Side-chain swaps in a minibinder against the ribonuclease VapC

The target was the ribonuclease VapC from Actinomycetes, or possibly one domain of it, and the binder was a 64-residue miniprotein.

Target sequence: MRGWPPERGSCSDCLATSVLIDLYLGAPGRSTTMARRVLGADSEWYAPNHQRVEFLNALRGLVLGKRVSVSDAEAARKLCSLQAIAHVEPVGGVADRIWELRSDLTAYDAAYVAVAEALDCALVTGDVRLVSAPGLRCEVRVIR

Starting binder sequence: MVKFKDLKLDPDNPDAVKAAKKLEKALEKQGKKITEEDFKKIAKEVASDDPLLKELLRVYRILN

The two are predicted to dock like this:
């Protein structure tokens, strides 16, 4: 019966680090239209708890690789700390699902999938490889 | 107009509240509609003074 689907207005999304990097530091253009449609309409943003450290590591890589200035990375880091992202602990069913996916995904990637599945929401990512991973029970939306 | 949900800012974080108010004032300086040219002008002015506000403006444009 729950044939009445939860439409965009009632949904949340689990956001991969690559999506946050693109939001703060990406060039304007292509991804802007998709990002506006997906991220702007969400009522809630979710991520696994390790996203906090993963984001810092991504910024580090961009700075050391000279893709982003220290000043821009610092602004992105600060802004991310101010945003309402609900972080989910890898416990209970989330942890079990991460372990279940161990043959196909790193634990870090599996955590994003497990959170999206547990919350019955989409995983939004810039990584096209996740679309082809077997056995996922959530929609994966790629923003490039 | 500019609401916390438009930026996905945490309303319980006082620094987020301050940041949202700064963005609101910056947008009022530029009048009614924010064109791409208006955004670039605001971003240049803000980048010289407040890198965080620059990122807020960028996020606002992307999400709205």
């Amino acid at each position: 019966m729950r044939g009445w689907p939860p439409e965009r207005g009632s949904c949340s999304d689990c956001l991969a680090t690559s999506v946050l990097i693109d939001l703060y530091l990406g060039a304007p253009g292509r991804s802007t239209t998709m990002a506006r449609r997906v991220l702007g309409a969400d009522s809630e943003w979710y991520a696994p708890n390790h996203q906090r450290v993963e984001f810092l590591n991504a910024l580090r890589g961009l700075v050391l690789g000279k893709r982003v200035s220290v000043s821009d990375a610092e602004a992105a880091r600060k802004l991310c700390s101010l945003q309402a992202i609900a972080h989910v602990e890898p416990v209970g069913g989330v942890a079990d699902r991460i372990w279940e996916l161990r043959s196909d995904l790193t634990a870090y990637d599996a955590a994003y999938v497990a959170v999206a599945e547990a919350l019955d929401c989409a995983l939004v990512t810039g990584d096209v490889r996740l679309v082809s991973a077997p056995g996922l029970r959530c929609e994966v939306r790629v923003i490039r | 107009m500019v609401k916390f949900k438009d930026l996905k800012l945490d309303p319980d974080n006082p620094d987020a509240v301050k940041a949202a108010k700064k963005l609101e004032k910056a947008l009022e300086k530029q009048g009614k509609k924010i064109t791409e040219e208006d955004f670039k002008k605001i971003a240049k002015e803000v980048a010289s003074d407040d890198p965080l506000l620059k990122e807020l403006l960028r996020v606002y444009r992307i999400l709205n």

The site on VapC combined helices with neighboring loops and a stretch of strand. It offered hydrophobic side chains, including Leu23, Tyr24, Leu39, Trp45, Leu79 and Leu82, alongside charged groups and exposed backbone. The starting binder met it with an N-terminal loop and its first and third helices.

All structures and binding changes described here were predicted by computation, and none was measured. Each trial made one swap in the reference, the best design up to that point, and was judged against it.

The first trial was Lys8Gly, in the binder's N-terminal loop. Lys8 lay against target Asp42 and Trp45, hydrogen-bonded to the backbone of Leu39 and Asp42, and paired its own backbone with that of Ala84. The swap was predicted to impair binding. The variant could not be placed reliably on the target, but glycine probably both removed useful contacts and loosened the loop.

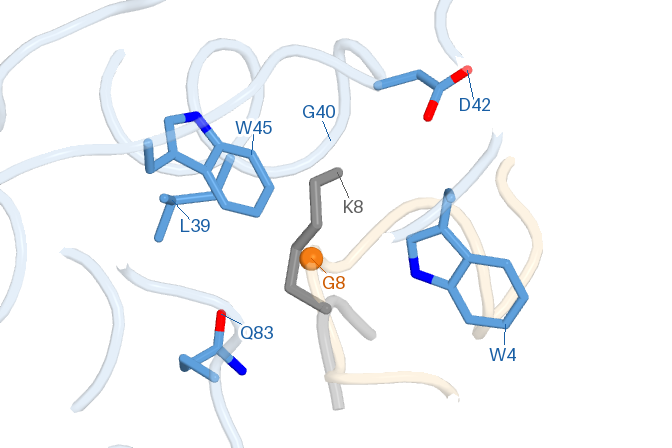
Lys8Gly, with the old side chain in gray, the new residue in orange and target residues, including Leu39, Asp42 and Trp45, in blue. Throughout, dashed lines are the polar contacts of just the one model drawn; the discussion ignores those that don't recur across predictions.

Ala16Leu enlarged a residue of the binder's first helix that rested against target Leu82. The predicted effect was negative. No dependable bound arrangement emerged, though a plausible explanation is that alanine allowed a close approach that leucine obstructed.

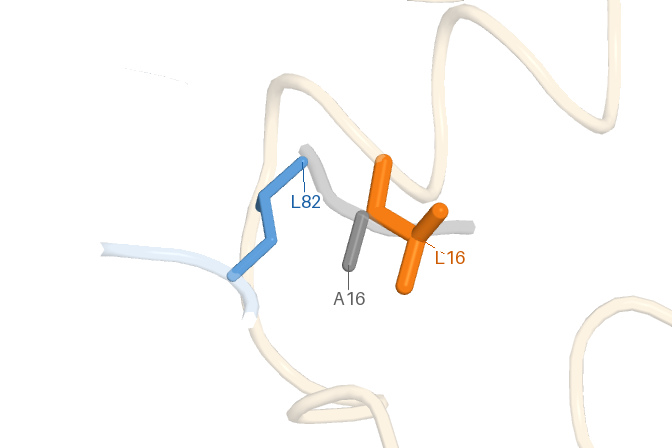
Ala16Leu beside target Leu82.

In the third helix, Ile62Val trimmed a side chain that touched target Leu23. This swap was predicted to be tolerated, and with no advantage it was not kept. Valine still reached Leu23, which suggests that the smaller branched side chain sufficed for that contact.

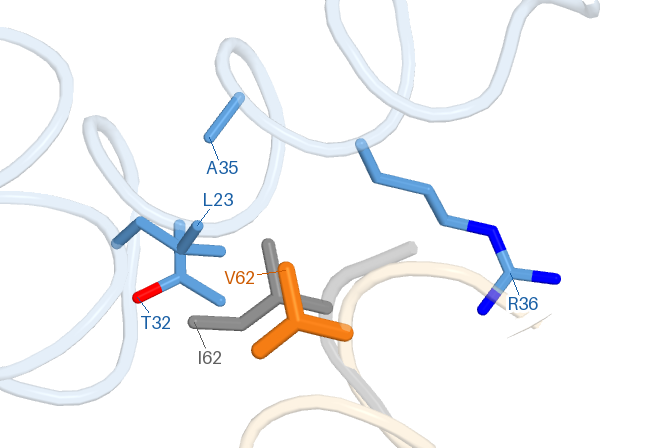
Ile62Val with target Leu23, Thr32, Ala35 and Arg36.

Asn13Tyr put an aromatic ring at a loop position that only grazed target Ser81 and Leu82. It was predicted to be damaging, and the variant's position on the target was uncertain. The faint original contacts did not explain the loss; asparagine may have suited the turn into the first helix.

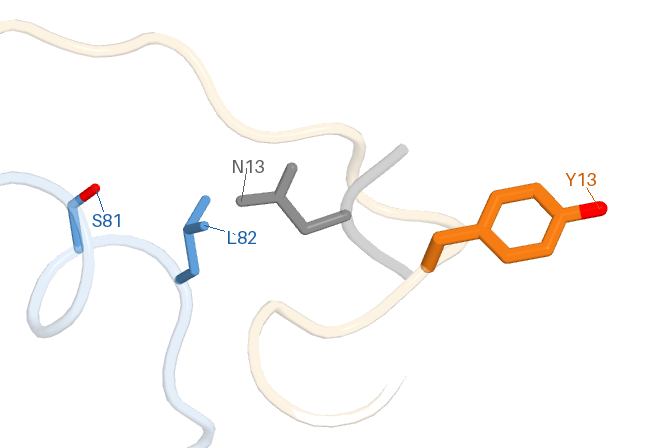
Asn13Tyr, laid onto the earlier design's pose, near target Ser81 and Leu82.

The next trial, Ala16Phe, replaced the methyl group facing target Leu82 with a benzyl group. The predicted effect on binding was negative, and no trustworthy complex was obtained. As with leucine, the likely difficulty was too much bulk in a confined space.

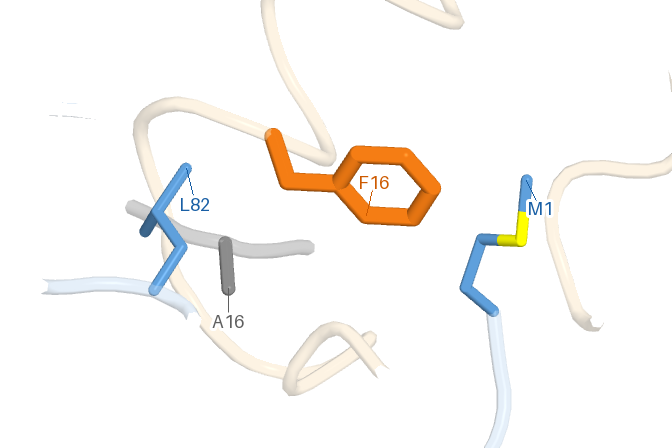
Ala16Phe with target Met1 and Leu82.

Asp15Phe changed the adjacent residue of the first helix, which formed a salt bridge with target Lys78. The swap was predicted to impair binding. New contacts could not be assigned with confidence, but a large nonpolar ring may have been a poor substitute for an acid near both a lysine and the start of a helix.

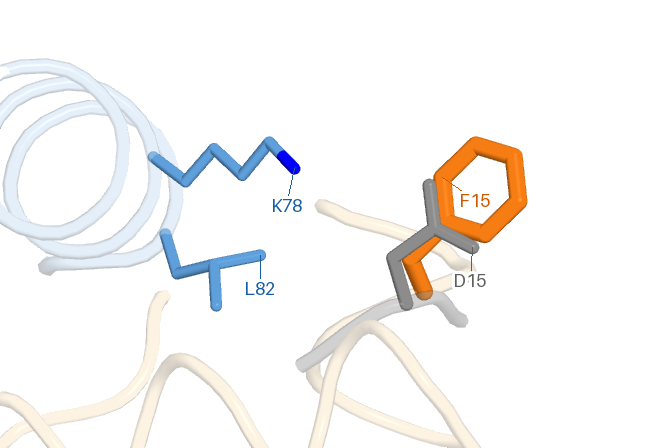
Asp15Phe with target Lys78 and Leu82.

With the starting design still the reference, Glu55Met altered a third-helix residue that lay against target Tyr24, Ala75 and Leu79. It was predicted to improve binding greatly, and the variant became the reference. Methionine kept those contacts and added target Ala76. Elsewhere, binder Lys8 moved a hydrogen bond from the backbone of target Asp42 to that of Ser43, binder Asp15 settled against target Lys78, and binder Val59 lost touch with target Leu79. The gain probably came from taking a negative charge out of a largely nonpolar patch near target Asp72, where a carboxylate would shed water with little compensation.

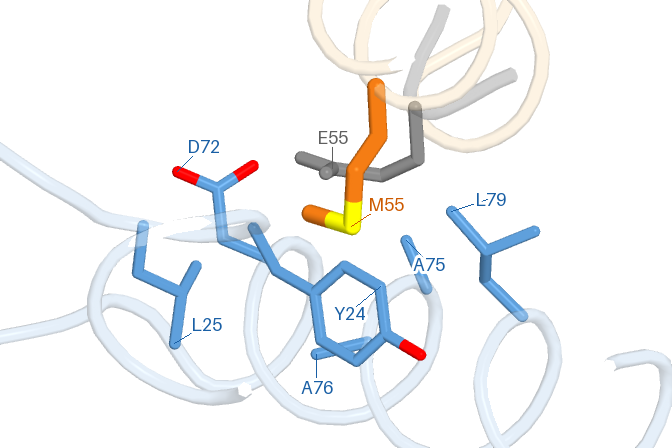
Glu55Met among target Tyr24, Leu25, Asp72, Ala75, Ala76 and Leu79.

Asp15Glu lengthened the acid that now both leaned on target Lys78 and formed a salt bridge with it. The predicted effect was neutral, and aspartate stayed. Glutamate made only marginal contact with target Lys78 and Leu82, so the salt bridge itself appeared dispensable. The earlier penalty for phenylalanine more likely reflected bulk or lost polarity.

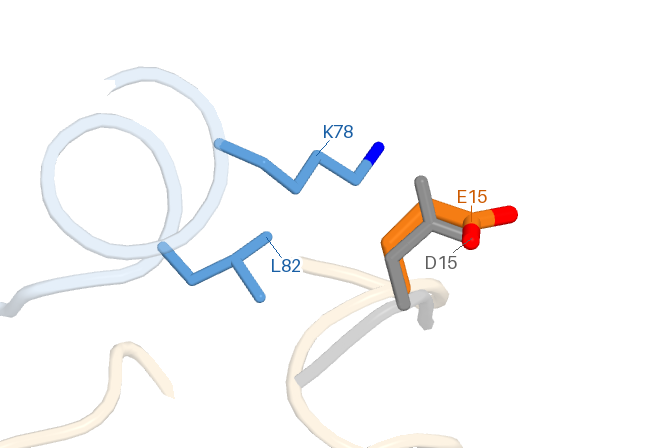
Asp15Glu with target Lys78 and Leu82.

Met55Gln placed a neutral amide where methionine touched target Tyr24, Ala75, Ala76 and Leu79. It was predicted to be tolerated, leaving methionine in the reference. Glutamine gave up Leu79, kept the other contacts and hydrogen-bonded to the backbone of target Asp72 and Ala76. Binder Arg58 also gained a salt bridge with target Asp22, and binder Ile62 a contact with target Arg36. Because glutamine resembles glutamate in shape yet did about as well as methionine, the absence of charge seemed to matter more here than hydrophobicity.

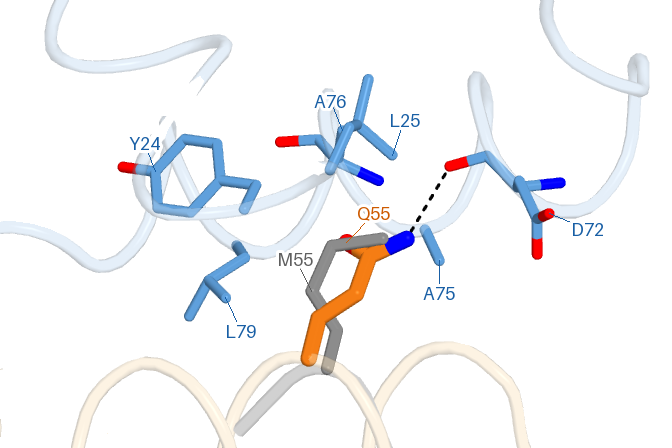
Met55Gln among target Tyr24, Asp72, Ala75, Ala76 and Leu79.

Near the end of the third helix, Leu63Gln replaced a side chain nestled against target Leu39 and Trp45. The swap was predicted to be damaging. Glutamine merely brushed these residues and target Gly40 and Ala41, while binder Arg58 lost a hydrogen bond to the backbone of target Asp22. This patch apparently needed a nonpolar partner.

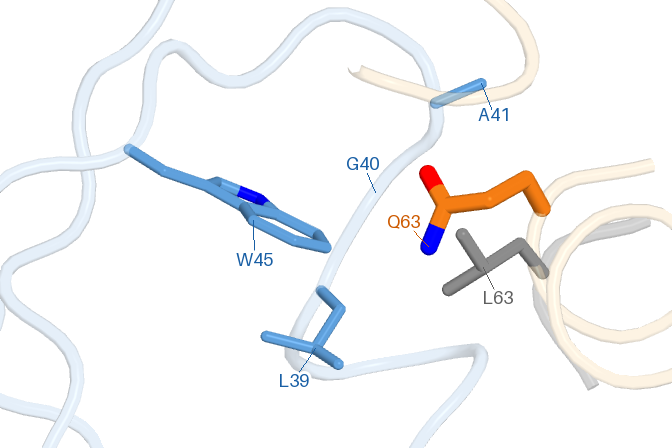
Leu63Gln with target Leu39, Gly40, Ala41 and Trp45.

Leu63Trp presented a much larger side chain to the same target pair, Leu39 and Trp45. Its predicted effect was negative. Tryptophan retained both and also reached target Leu23, Arg36 and Gly40, but binder Val59 parted from target Tyr24, and binder Arg58 again lost its bond to the target backbone at Asp22. The ring may have shifted the helix, broadening local contact at the expense of the overall fit.

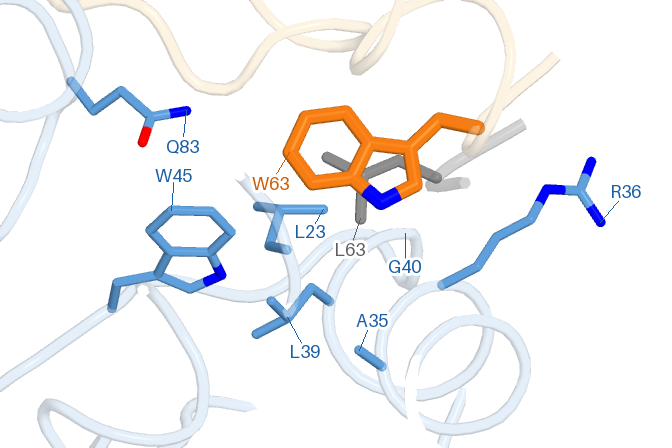
Leu63Trp with target residues including Leu23, Arg36, Leu39 and Trp45.

Leu7Gly removed the side chain of a loop residue whose backbone hydrogen-bonded to target Gln83. It was predicted to impair binding severely, and no reliable placement was found. Glycine can make the same backbone bond, so that contact alone did not account for the result. Leucine probably helped hold the loop in its binding shape.

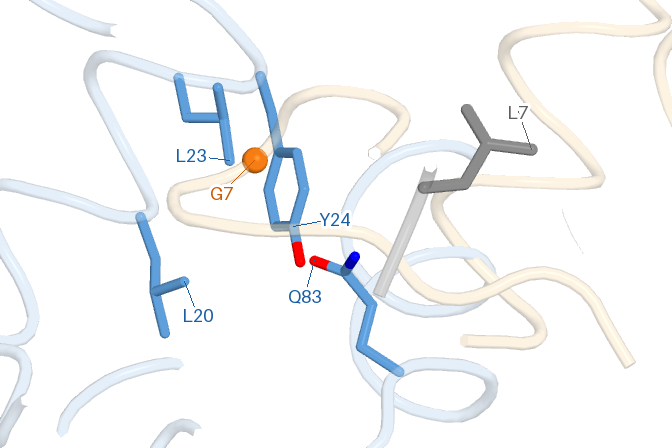
Leu7Gly, laid onto the earlier design's pose, with target Leu20, Leu23, Tyr24 and Gln83.

Ala16Trp put an indole ring on the first-helix residue that met target Leu82. The predicted effect was strongly negative, with the bound geometry left unresolved. Leucine, phenylalanine and tryptophan had all fared worse than alanine, consistent with very little room at this position.

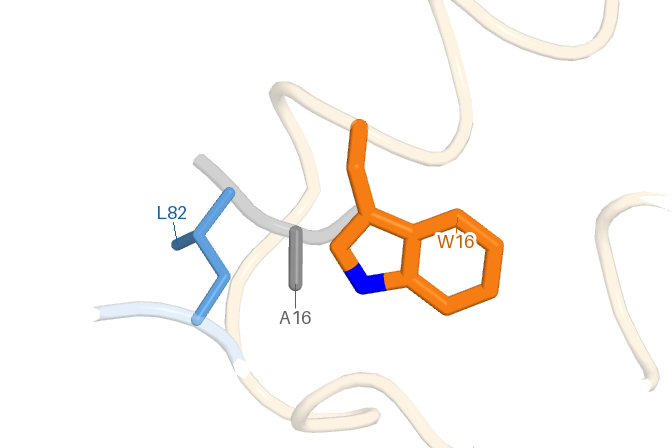
Ala16Trp beside target Leu82.

Arg61Tyr changed a third-helix residue that, in the reference, only skimmed target Thr32. The swap was predicted to be advantageous and was carried forward with Met55. Tyrosine lay against target Thr32 and Arg36, and its backbone hydrogen-bonded to Arg36. Binder Pro51 and Ile62 gained contacts with target Ala75 and Arg36, respectively, and binder Arg58 formed a salt bridge with target Asp22, although binder Asp10 left target Ala84. The ring likely gave the target's arginine a flat surface to rest on while removing a like charge from its vicinity.

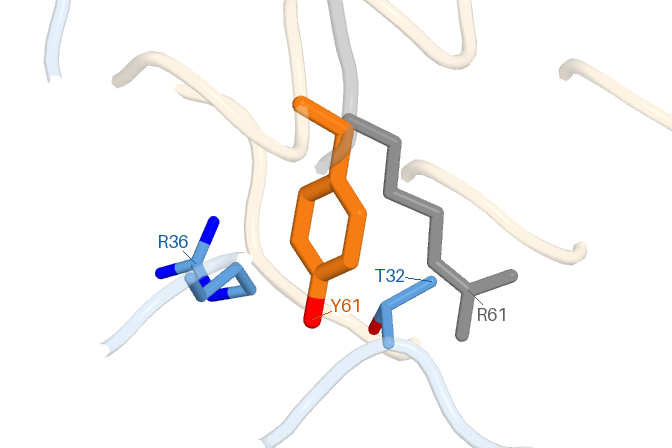
Arg61Tyr with target Thr32 and Arg36.

Earlier in the same helix, Lys54Arg exchanged one basic residue for another where lysine had no persistent contact with the target. The predicted effect was positive, and this variant became the reference. Arginine formed a salt bridge with target Asp72, probably because its longer reach and broad guanidinium group engaged the carboxylate more readily.

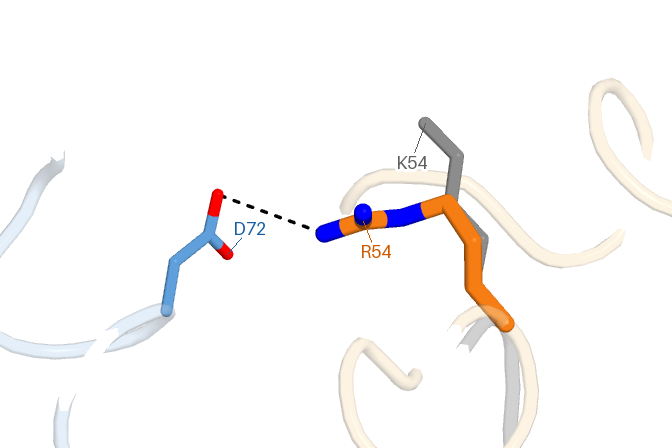
Lys54Arg beside target Asp72.

Glu36Asp shortened an acid in the binder's second helix that made no lasting target contact. It was predicted to impair binding. Aspartate also stayed clear of the target, but binder Ala16 lost target Leu82, while binder Asp10 and Leu56 gained contacts with target Ala84 and Leu79, respectively. The cause was presumably indirect, perhaps aspartate's weaker tendency to form a helix.

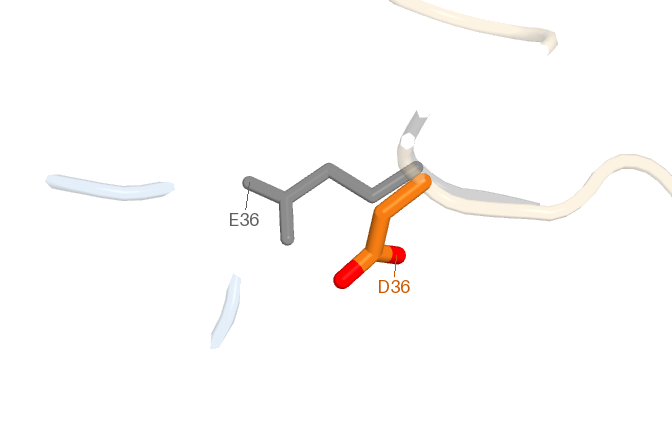
Glu36Asp, with no target residue close enough to be drawn.

Val46Ile enlarged another second-helix residue without a stable partner on the target. The swap was predicted to be tolerated and was not retained. Isoleucine likewise stayed off the interface, and changes elsewhere appeared to balance: binder Leu52 reached target Ala75 and binder Arg58 bonded to the backbone of target Gly26, while binder Leu63 lost a backbone hydrogen bond with target Ala41.

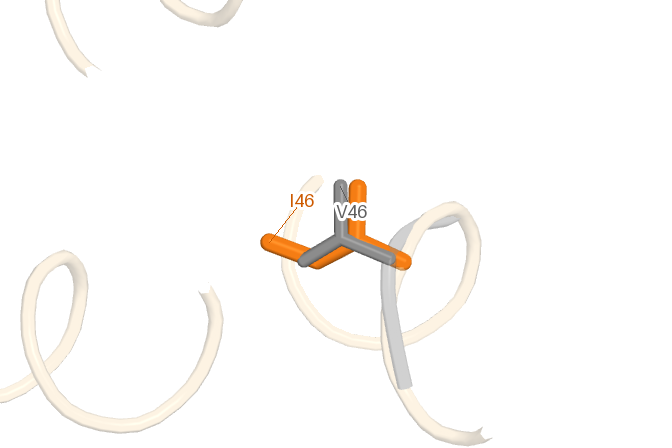
Val46Ile, with no target residue near enough to be shown.

The best design therefore carried Glu55Met, Arg61Tyr and Lys54Arg, all in the third helix. Together they were predicted to improve binding greatly over the start, and the interface was modelled with confidence.

Final binder sequence: MVKFKDLKLDPDNPDAVKAAKKLEKALEKQGKKITEEDFKKIAKEVASDDPLLRMLLRVYYILN

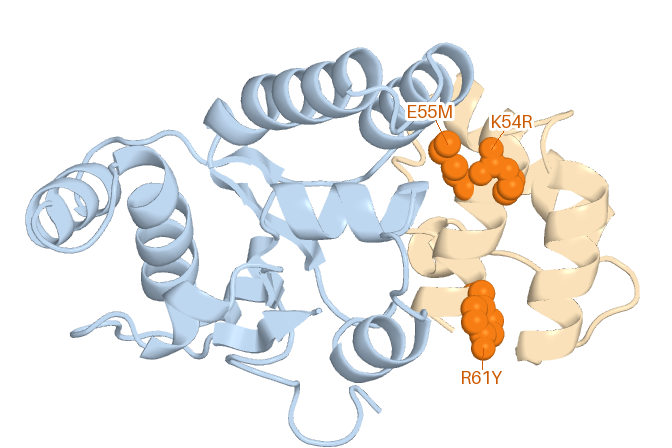
The final complex, with the target in pale blue, the binder in pale orange and the side chains that differ from the start as orange spheres.

Against this target, the predictions favored a binder helix with an uncharged residue, methionine or glutamine, at position 55 facing target Tyr24, Ala75 and Ala76. They also favored arginine at 54 for target Asp72, tyrosine at 61 for target Thr32 and Arg36, isoleucine or valine at 62 for target Leu23, and leucine at 63 for target Leu39 and Trp45. Binder Leu52, Arg58 and Val59 contributed further modelled contacts but were never varied. Outside that helix, the predictions favored keeping Leu7, Lys8 and Asn13 in the loop, an acid at 15, alanine at 16 and glutamate over aspartate at 36. The choices they disfavored were glycine at 7 or 8, bulky side chains at 13, 15 or 16, a polar or oversized residue at 63, and a negative charge at 55.